The target is a Thermoprotei protein containing a type IV restriction endonuclease Mrr domain, and the sequence used here may be just one domain of it. The binding site spans several helices and nearby loops, where hydrophobic side chains mix with charged ones.

Target sequence: MLEEGLYLALLKLVREGQAGLGELEEISSLGGDVLVKLLEGLPLRVEEGVVVVEDVAALLVECWRRGIDPVRLALGAGWRDFERLCARVLEEAGYEAVTNLRFKWRGRRYEIDVAAFRRPRVLAVDCKRWSRLRASSLKRAAEAQKARADALAGALRSTHSLAGRVAGWGEVRVYPVVVSIHEGGLRVYEGVPLVPMLKLPGFLREFEAYEEEELYVATR

Starting minibinder, 89 residues: SLREKLKEILRKLAESDDPKEAEKLMEELFKLVFKNMGGDLSIPDKIIFMVLLFLYANFKGGMSLEDQKRFAESAVRLIEAFEEEEKKR

The binder's second helix lies against target residues Arg88, Val89, Glu92 and Pro201. Its third helix runs from target Trp64 across to Leu85, and its fourth meets target Val61, Trp64 and Arg65. Every structure and every verdict on binding here is computed rather than measured. Each mutant is compared with the parent sequence, meaning the best design so far.

Problem: What happens with Phe34→Arg, in the binder's second helix?

Solution: The mutant is expected to be a much weaker binder and is dropped. Phe34 rests against target Val89, Glu92, Ala93 and Pro201, whereas with arginine the binder cannot be placed reliably. A charged side chain probably suits this largely nonpolar patch poorly, even with a glutamate nearby.

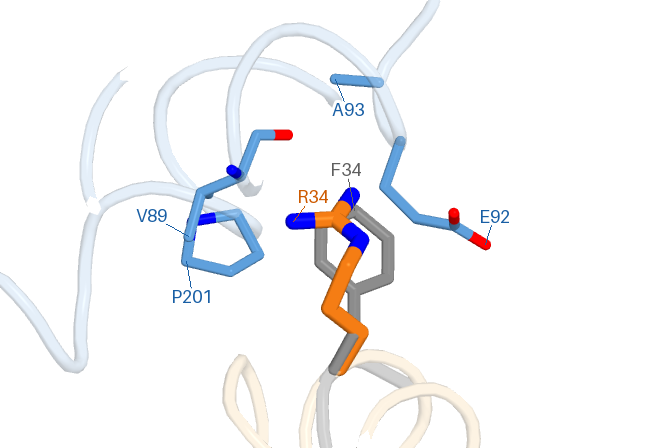
Phe34→Arg laid onto the earlier design's pose, with the old side chain gray, the new one orange, and target Val89, Glu92, Ala93 and Pro201 blue. These views use one predicted model apiece and draw its polar contacts as dashes; the description keeps to bonds found in a majority of the models.

Problem: How does Met37→Gln in the second helix fare together with Ala81→Val in the fourth?

Solution: The pair ranks lower, so neither is kept. Met37 lies against target Leu198 and Pro201, and Ala81 against target Val61, but the mutant's position on the target is uncertain. A polar amide may be a poor partner for leucine and proline, though either substitution could be responsible.

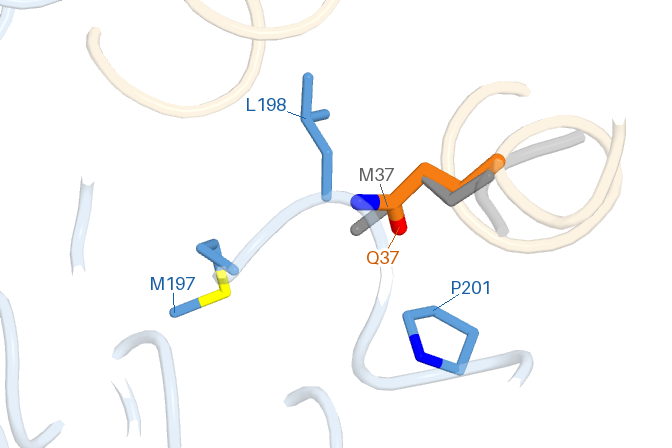
Met37→Gln, with target Met197, Leu198 and Pro201.

Problem: What does Lys60→Leu do near the end of the third helix?

Solution: It is predicted to boost binding and joins the parent sequence. The lysine has no consistent partner, while leucine settles against target Arg84. The likely benefit is that a positive charge near an arginine gives way to a hydrocarbon that can lie along it.

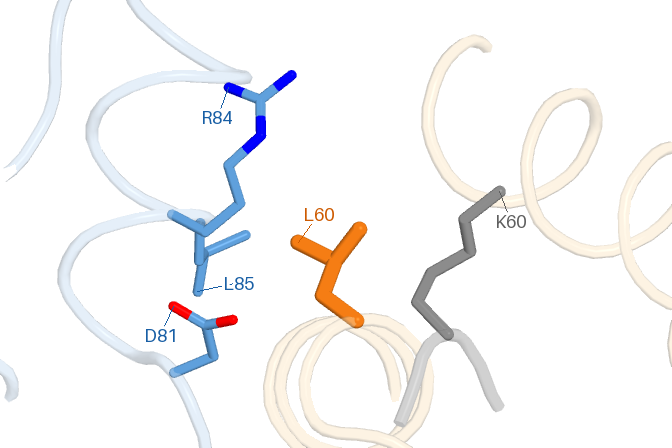
Lys60→Leu, with target Asp81, Arg84 and Leu85.

Problem: What comes of exchanging one ring for another with Phe34→His?

Solution: This mutant scores below the parent sequence and is set aside. Histidine keeps target Val89, Glu92 and Pro201 but loses Ala93, while binder Phe30 picks up target Leu85. The smaller, more polar ring presumably gains less from being buried here.

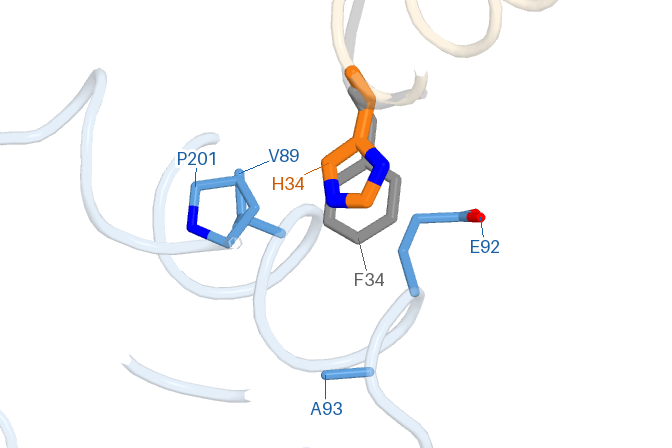
Phe34→His, with target Val89, Glu92, Ala93 and Pro201.

Problem: What about Phe34→Met combined with Gly62→Ala, in the loop after the third helix?

Solution: The combination comes out far behind in the prediction and is discarded. In the parent sequence, Phe34 covers the patch around target Val89, and Gly62 only grazes target Arg80; the mutant has no trustworthy placement. Methionine lacks a flat ring and alanine restricts a loop more than glycine does, but their effects cannot be separated.

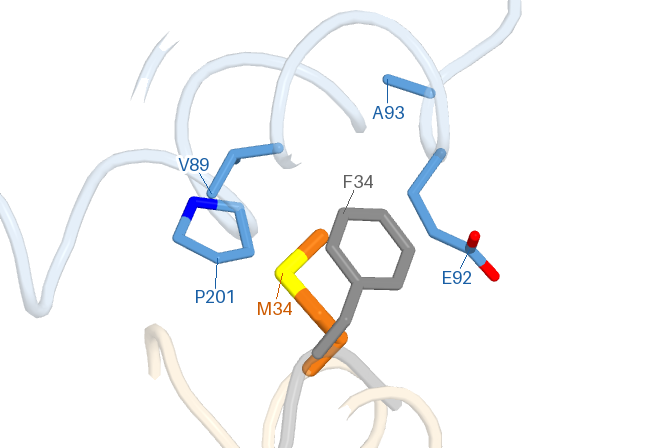
Phe34→Met, with target Val89, Glu92, Ala93 and Pro201.

Problem: Where does a mutant with Met37→Leu and Ala81→Glu land?

Solution: It ranks lower, and the parent sequence stands. Leu37 keeps target Pro201 and makes a backbone hydrogen bond to target Arg205, but loses target Leu198. Ala81 only brushes target Ala57 and Val61, and Glu81 is just as marginal beside target Val61 and Arg65. The lost hydrophobic contact may matter, although neither substitution is tested alone.

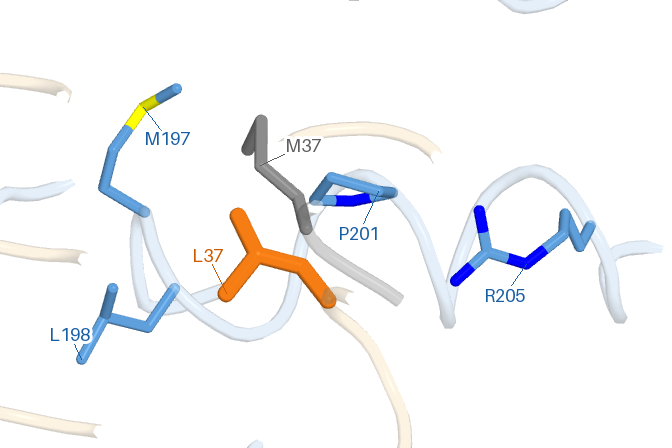
Met37→Leu, with target Met197, Leu198, Pro201 and Arg205.

Problem: What follows from Tyr56→Leu in the third helix plus Phe82→Tyr in the fourth?

Solution: Together they are predicted to diminish binding and are left behind. Tyr56 touches target Leu85 and Arg88 and hydrogen-bonds to the arginine, whereas leucine hardly reaches Leu85. Tyr82 retains target Trp64 but loses Val61, and binder Glu27 ends up near the like charge of target Glu92. Any of these changes could contribute.

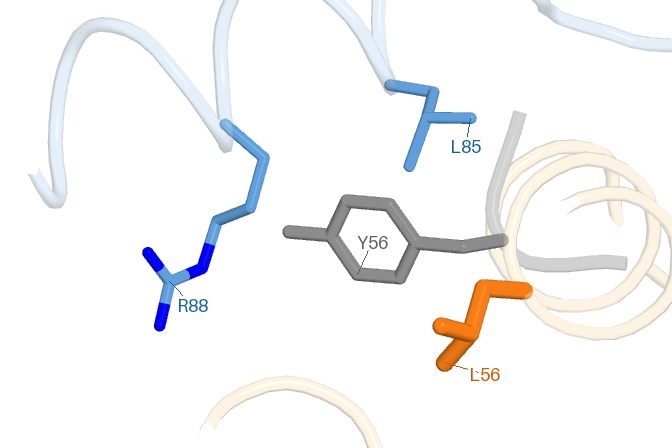
Tyr56→Leu, with target Leu85 and Arg88.

Problem: How does the design respond to Phe30→Gln in the second helix?

Solution: It scores far below the parent sequence, so Phe30 stays. The ring lies across target Arg88, Val89 and Glu92, and with glutamine no dependable arrangement emerges. Arginine and glutamate have hydrocarbon stems beneath their charges, which probably join the valine to form a surface suited to a nonpolar ring.

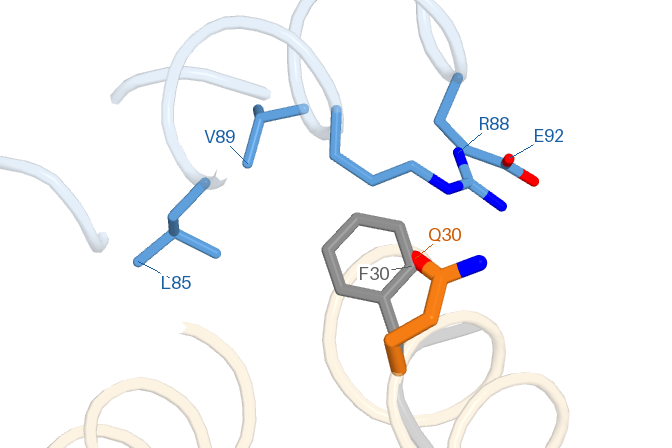
Phe30→Gln laid onto the earlier design's pose, with target Leu85, Arg88, Val89 and Glu92.

Problem: What is the effect of Leu53→Val in the third helix?

Solution: The mutant is expected to be a far weaker binder and is not kept. Leucine contacts target Leu85, while valine contacts target Trp79 instead. Valine's shorter reach may be to blame, as may its branching next to the backbone, which helices tend to disfavor.

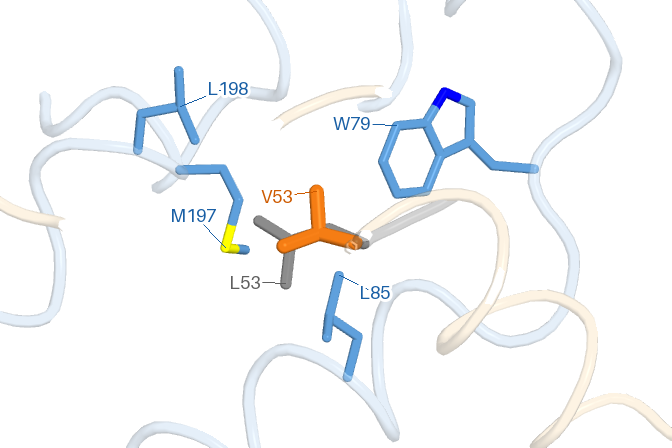
Leu53→Val, with target Trp79, Leu85, Met197 and Leu198.

Problem: What does Glu85→Leu do in the binder's fourth helix?

Solution: The prediction is about level, and the parent sequence is retained. Glutamate's salt bridge to target Arg65 gives way to leucine's contacts with target Trp64 and Arg65, and binder Arg77 gains a salt bridge to target Asp55. The gains and the loss appear to cancel.

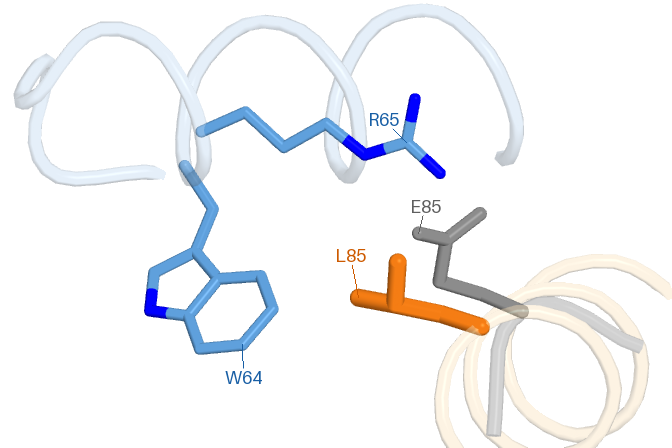
Glu85→Leu, with target Trp64 and Arg65.

Problem: How do Ile47→Thr and Ala57→Ser, both in the third helix, fare together?

Solution: They come out ahead in the prediction, and both enter the parent sequence. Ser57 keeps alanine's contacts with target Trp79 and Leu85 and adds a hydrogen bond to the backbone of target Asp81. Thr47 holds on to target Pro70 but loses Val71. Elsewhere, binder Ile43, Arg77 and Arg89 gain contacts with target Pro70, Asp55 and Trp64, respectively. A small hydroxyl group pairing with loop backbone is a plausible explanation, but the credit belongs to the pair.

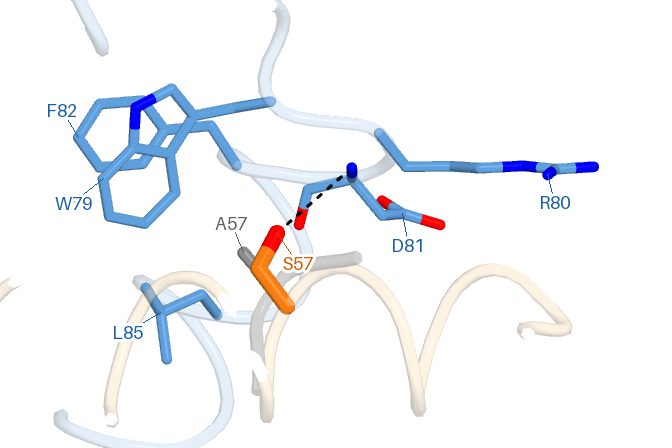
Ala57→Ser, with target Trp79, Arg80, Asp81, Phe82 and Leu85.

Problem: What happens with Gly61→Tyr at the end of the third helix?

Solution: The mutant ranks lower, so glycine remains. Glycine hydrogen-bonds to target Arg80 through its backbone; tyrosine also bonds to Arg80 and leans on it and on target Asp81. However, binder Met50, Tyr56 and Glu85 lose their packing with target Ile181, Leu85 and Arg65, respectively, and binder Lys88 approaches the like charge of Arg65. The bulky ring may make its local contacts at the expense of the wider fit.

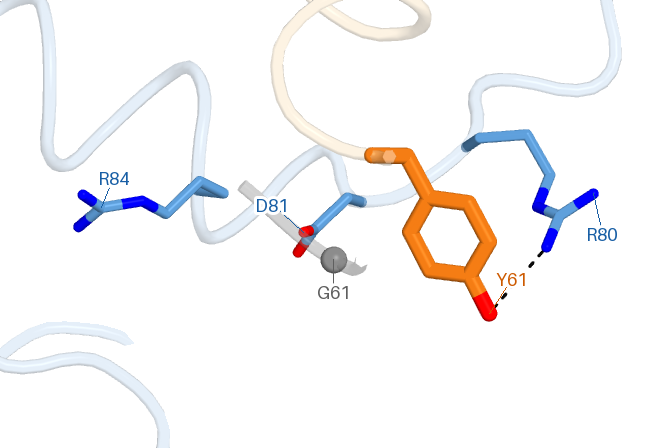
Gly61→Tyr, with target Arg80, Asp81 and Arg84.

Problem: What is the effect of Phe54→Ala in the third helix?

Solution: The mutant is expected to be a much stronger binder and becomes the parent sequence. Alanine touches target Ala77 and Trp79, just as phenylalanine does. Binder Ser57 gains a backbone-to-backbone hydrogen bond with target Asp81, and binder Phe30 reaches target Leu85. Binder Lys46 gains target Val71 but loses a salt bridge to target Glu183, while binder Met50 loses target Leu75. The ring may be too large for this spot, so that removing it lets the helix seat better against the target's loop.

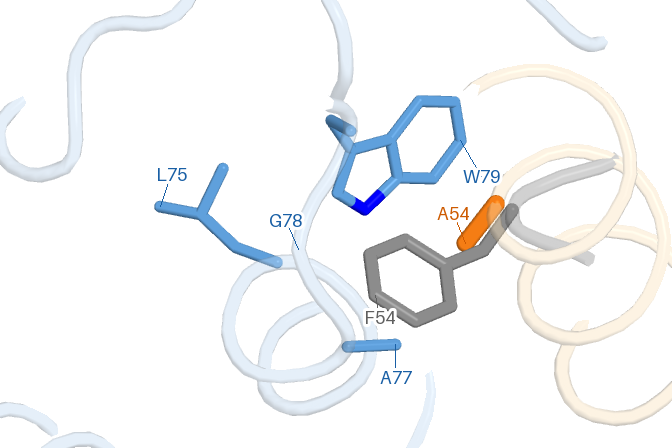
Phe54→Ala, with target Leu75, Ala77, Gly78 and Trp79.

Problem: What does adding a hydroxyl with Phe34→Tyr do?

Solution: The mutant roughly ties with the parent sequence, which keeps Phe34. Tyrosine contacts target Val89, Glu92 and Pro201 but not Ala93. Binder Asn58 gains a hydrogen bond to the backbone of target Gly78, while binder Phe30 and Ala54 lose target Leu85 and Ala77, respectively. Since histidine also loses Ala93 yet ranks lower, a large six-membered ring seems to matter more than that contact.

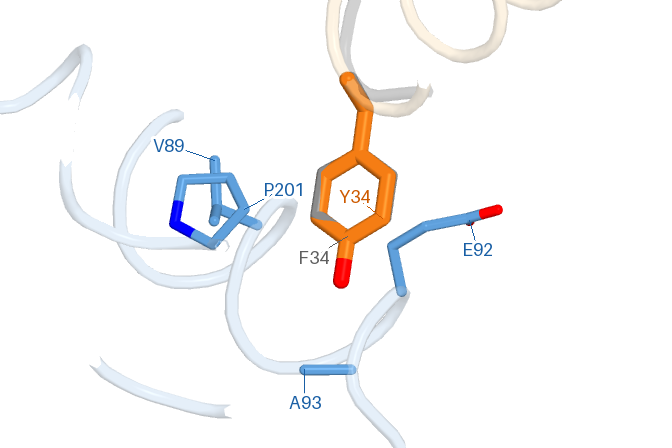
Phe34→Tyr, with target Val89, Glu92, Ala93 and Pro201.

Problem: How does Phe30→His fare?

Solution: It is predicted to diminish binding and is dropped. Phenylalanine presses against target Leu85, Arg88, Val89 and Glu92, all of which histidine merely skims. Binder Asn58 again gains its bond to target Gly78, and binder Ala54 loses target Ala77. As with glutamine, a smaller, more polar side chain seems unable to cover this surface.

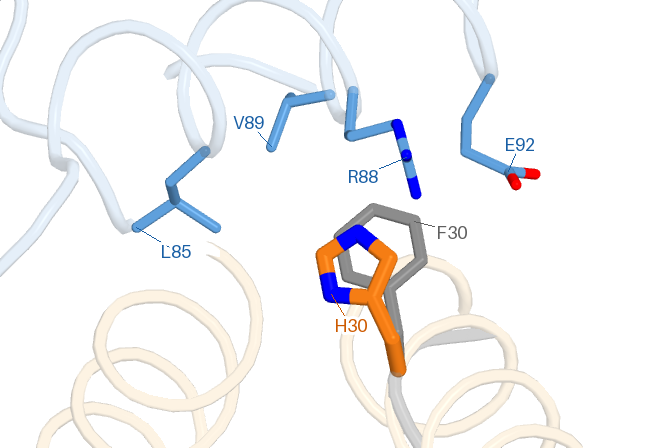
Phe30→His, with target Leu85, Arg88, Val89 and Glu92.

Problem: Where does Leu53→Phe land?

Solution: It comes out behind in the prediction, so leucine stays. Phenylalanine keeps target Trp79 and Leu85 and adds Val89 and Met197. Meanwhile, binder Met37 loses target Met197 and gains a backbone hydrogen bond to target Arg205. The contacts alone do not explain the drop, but together with the valine result it suggests a space fitted to leucine's size and shape.

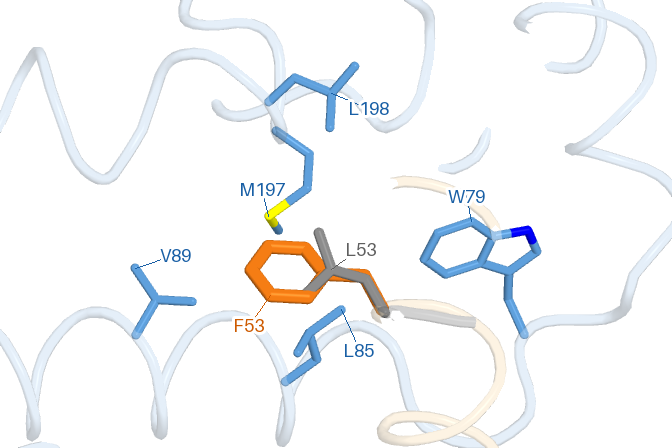
Leu53→Phe, with target Trp79, Leu85, Val89, Met197 and Leu198.

The best design overall carries Ile47→Thr, Phe54→Ala, Ala57→Ser and Lys60→Leu. It ranks far higher than the start, and its interface is predicted with confidence.

Final sequence: SLREKLKEILRKLAESDDPKEAEKLMEELFKLVFKNMGGDLSIPDKTIFMVLLALYSNFLGGMSLEDQKRFAESAVRLIEAFEEEEKKR

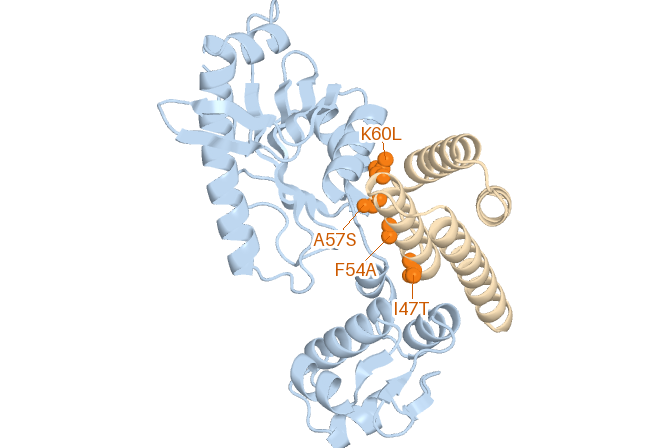
The final complex, with the target pale blue, the binder pale orange, and side chains that differ from the start as orange spheres.

So what does this target want from a binder? On the second helix, the predictions favor large aromatic side chains over the patch around target Val89: phenylalanine at 30, and phenylalanine or tyrosine at 34. Met37, beside target Leu198 and Pro201, looks worth keeping, as does Tyr56 on the third helix against target Arg88, though both are changed only in paired substitutions.

Elsewhere on the third helix, the predictions favor leucine at 53 against target Trp79 and Leu85, a small alanine at 54 facing target Ala77 and Trp79, and leucine at 60 along target Arg84. Serine at 57, bonded to the target's loop backbone, is favored in company with threonine at 47. On the fourth helix, position 85 accepts either glutamate or leucine beside target Arg65.

The choices to avoid, going by these predictions, are charged or smaller polar side chains in place of the rings at binder positions 30 and 34, valine or phenylalanine at 53, and bulky rings at 54 and 61, where the binder meets the target's loop.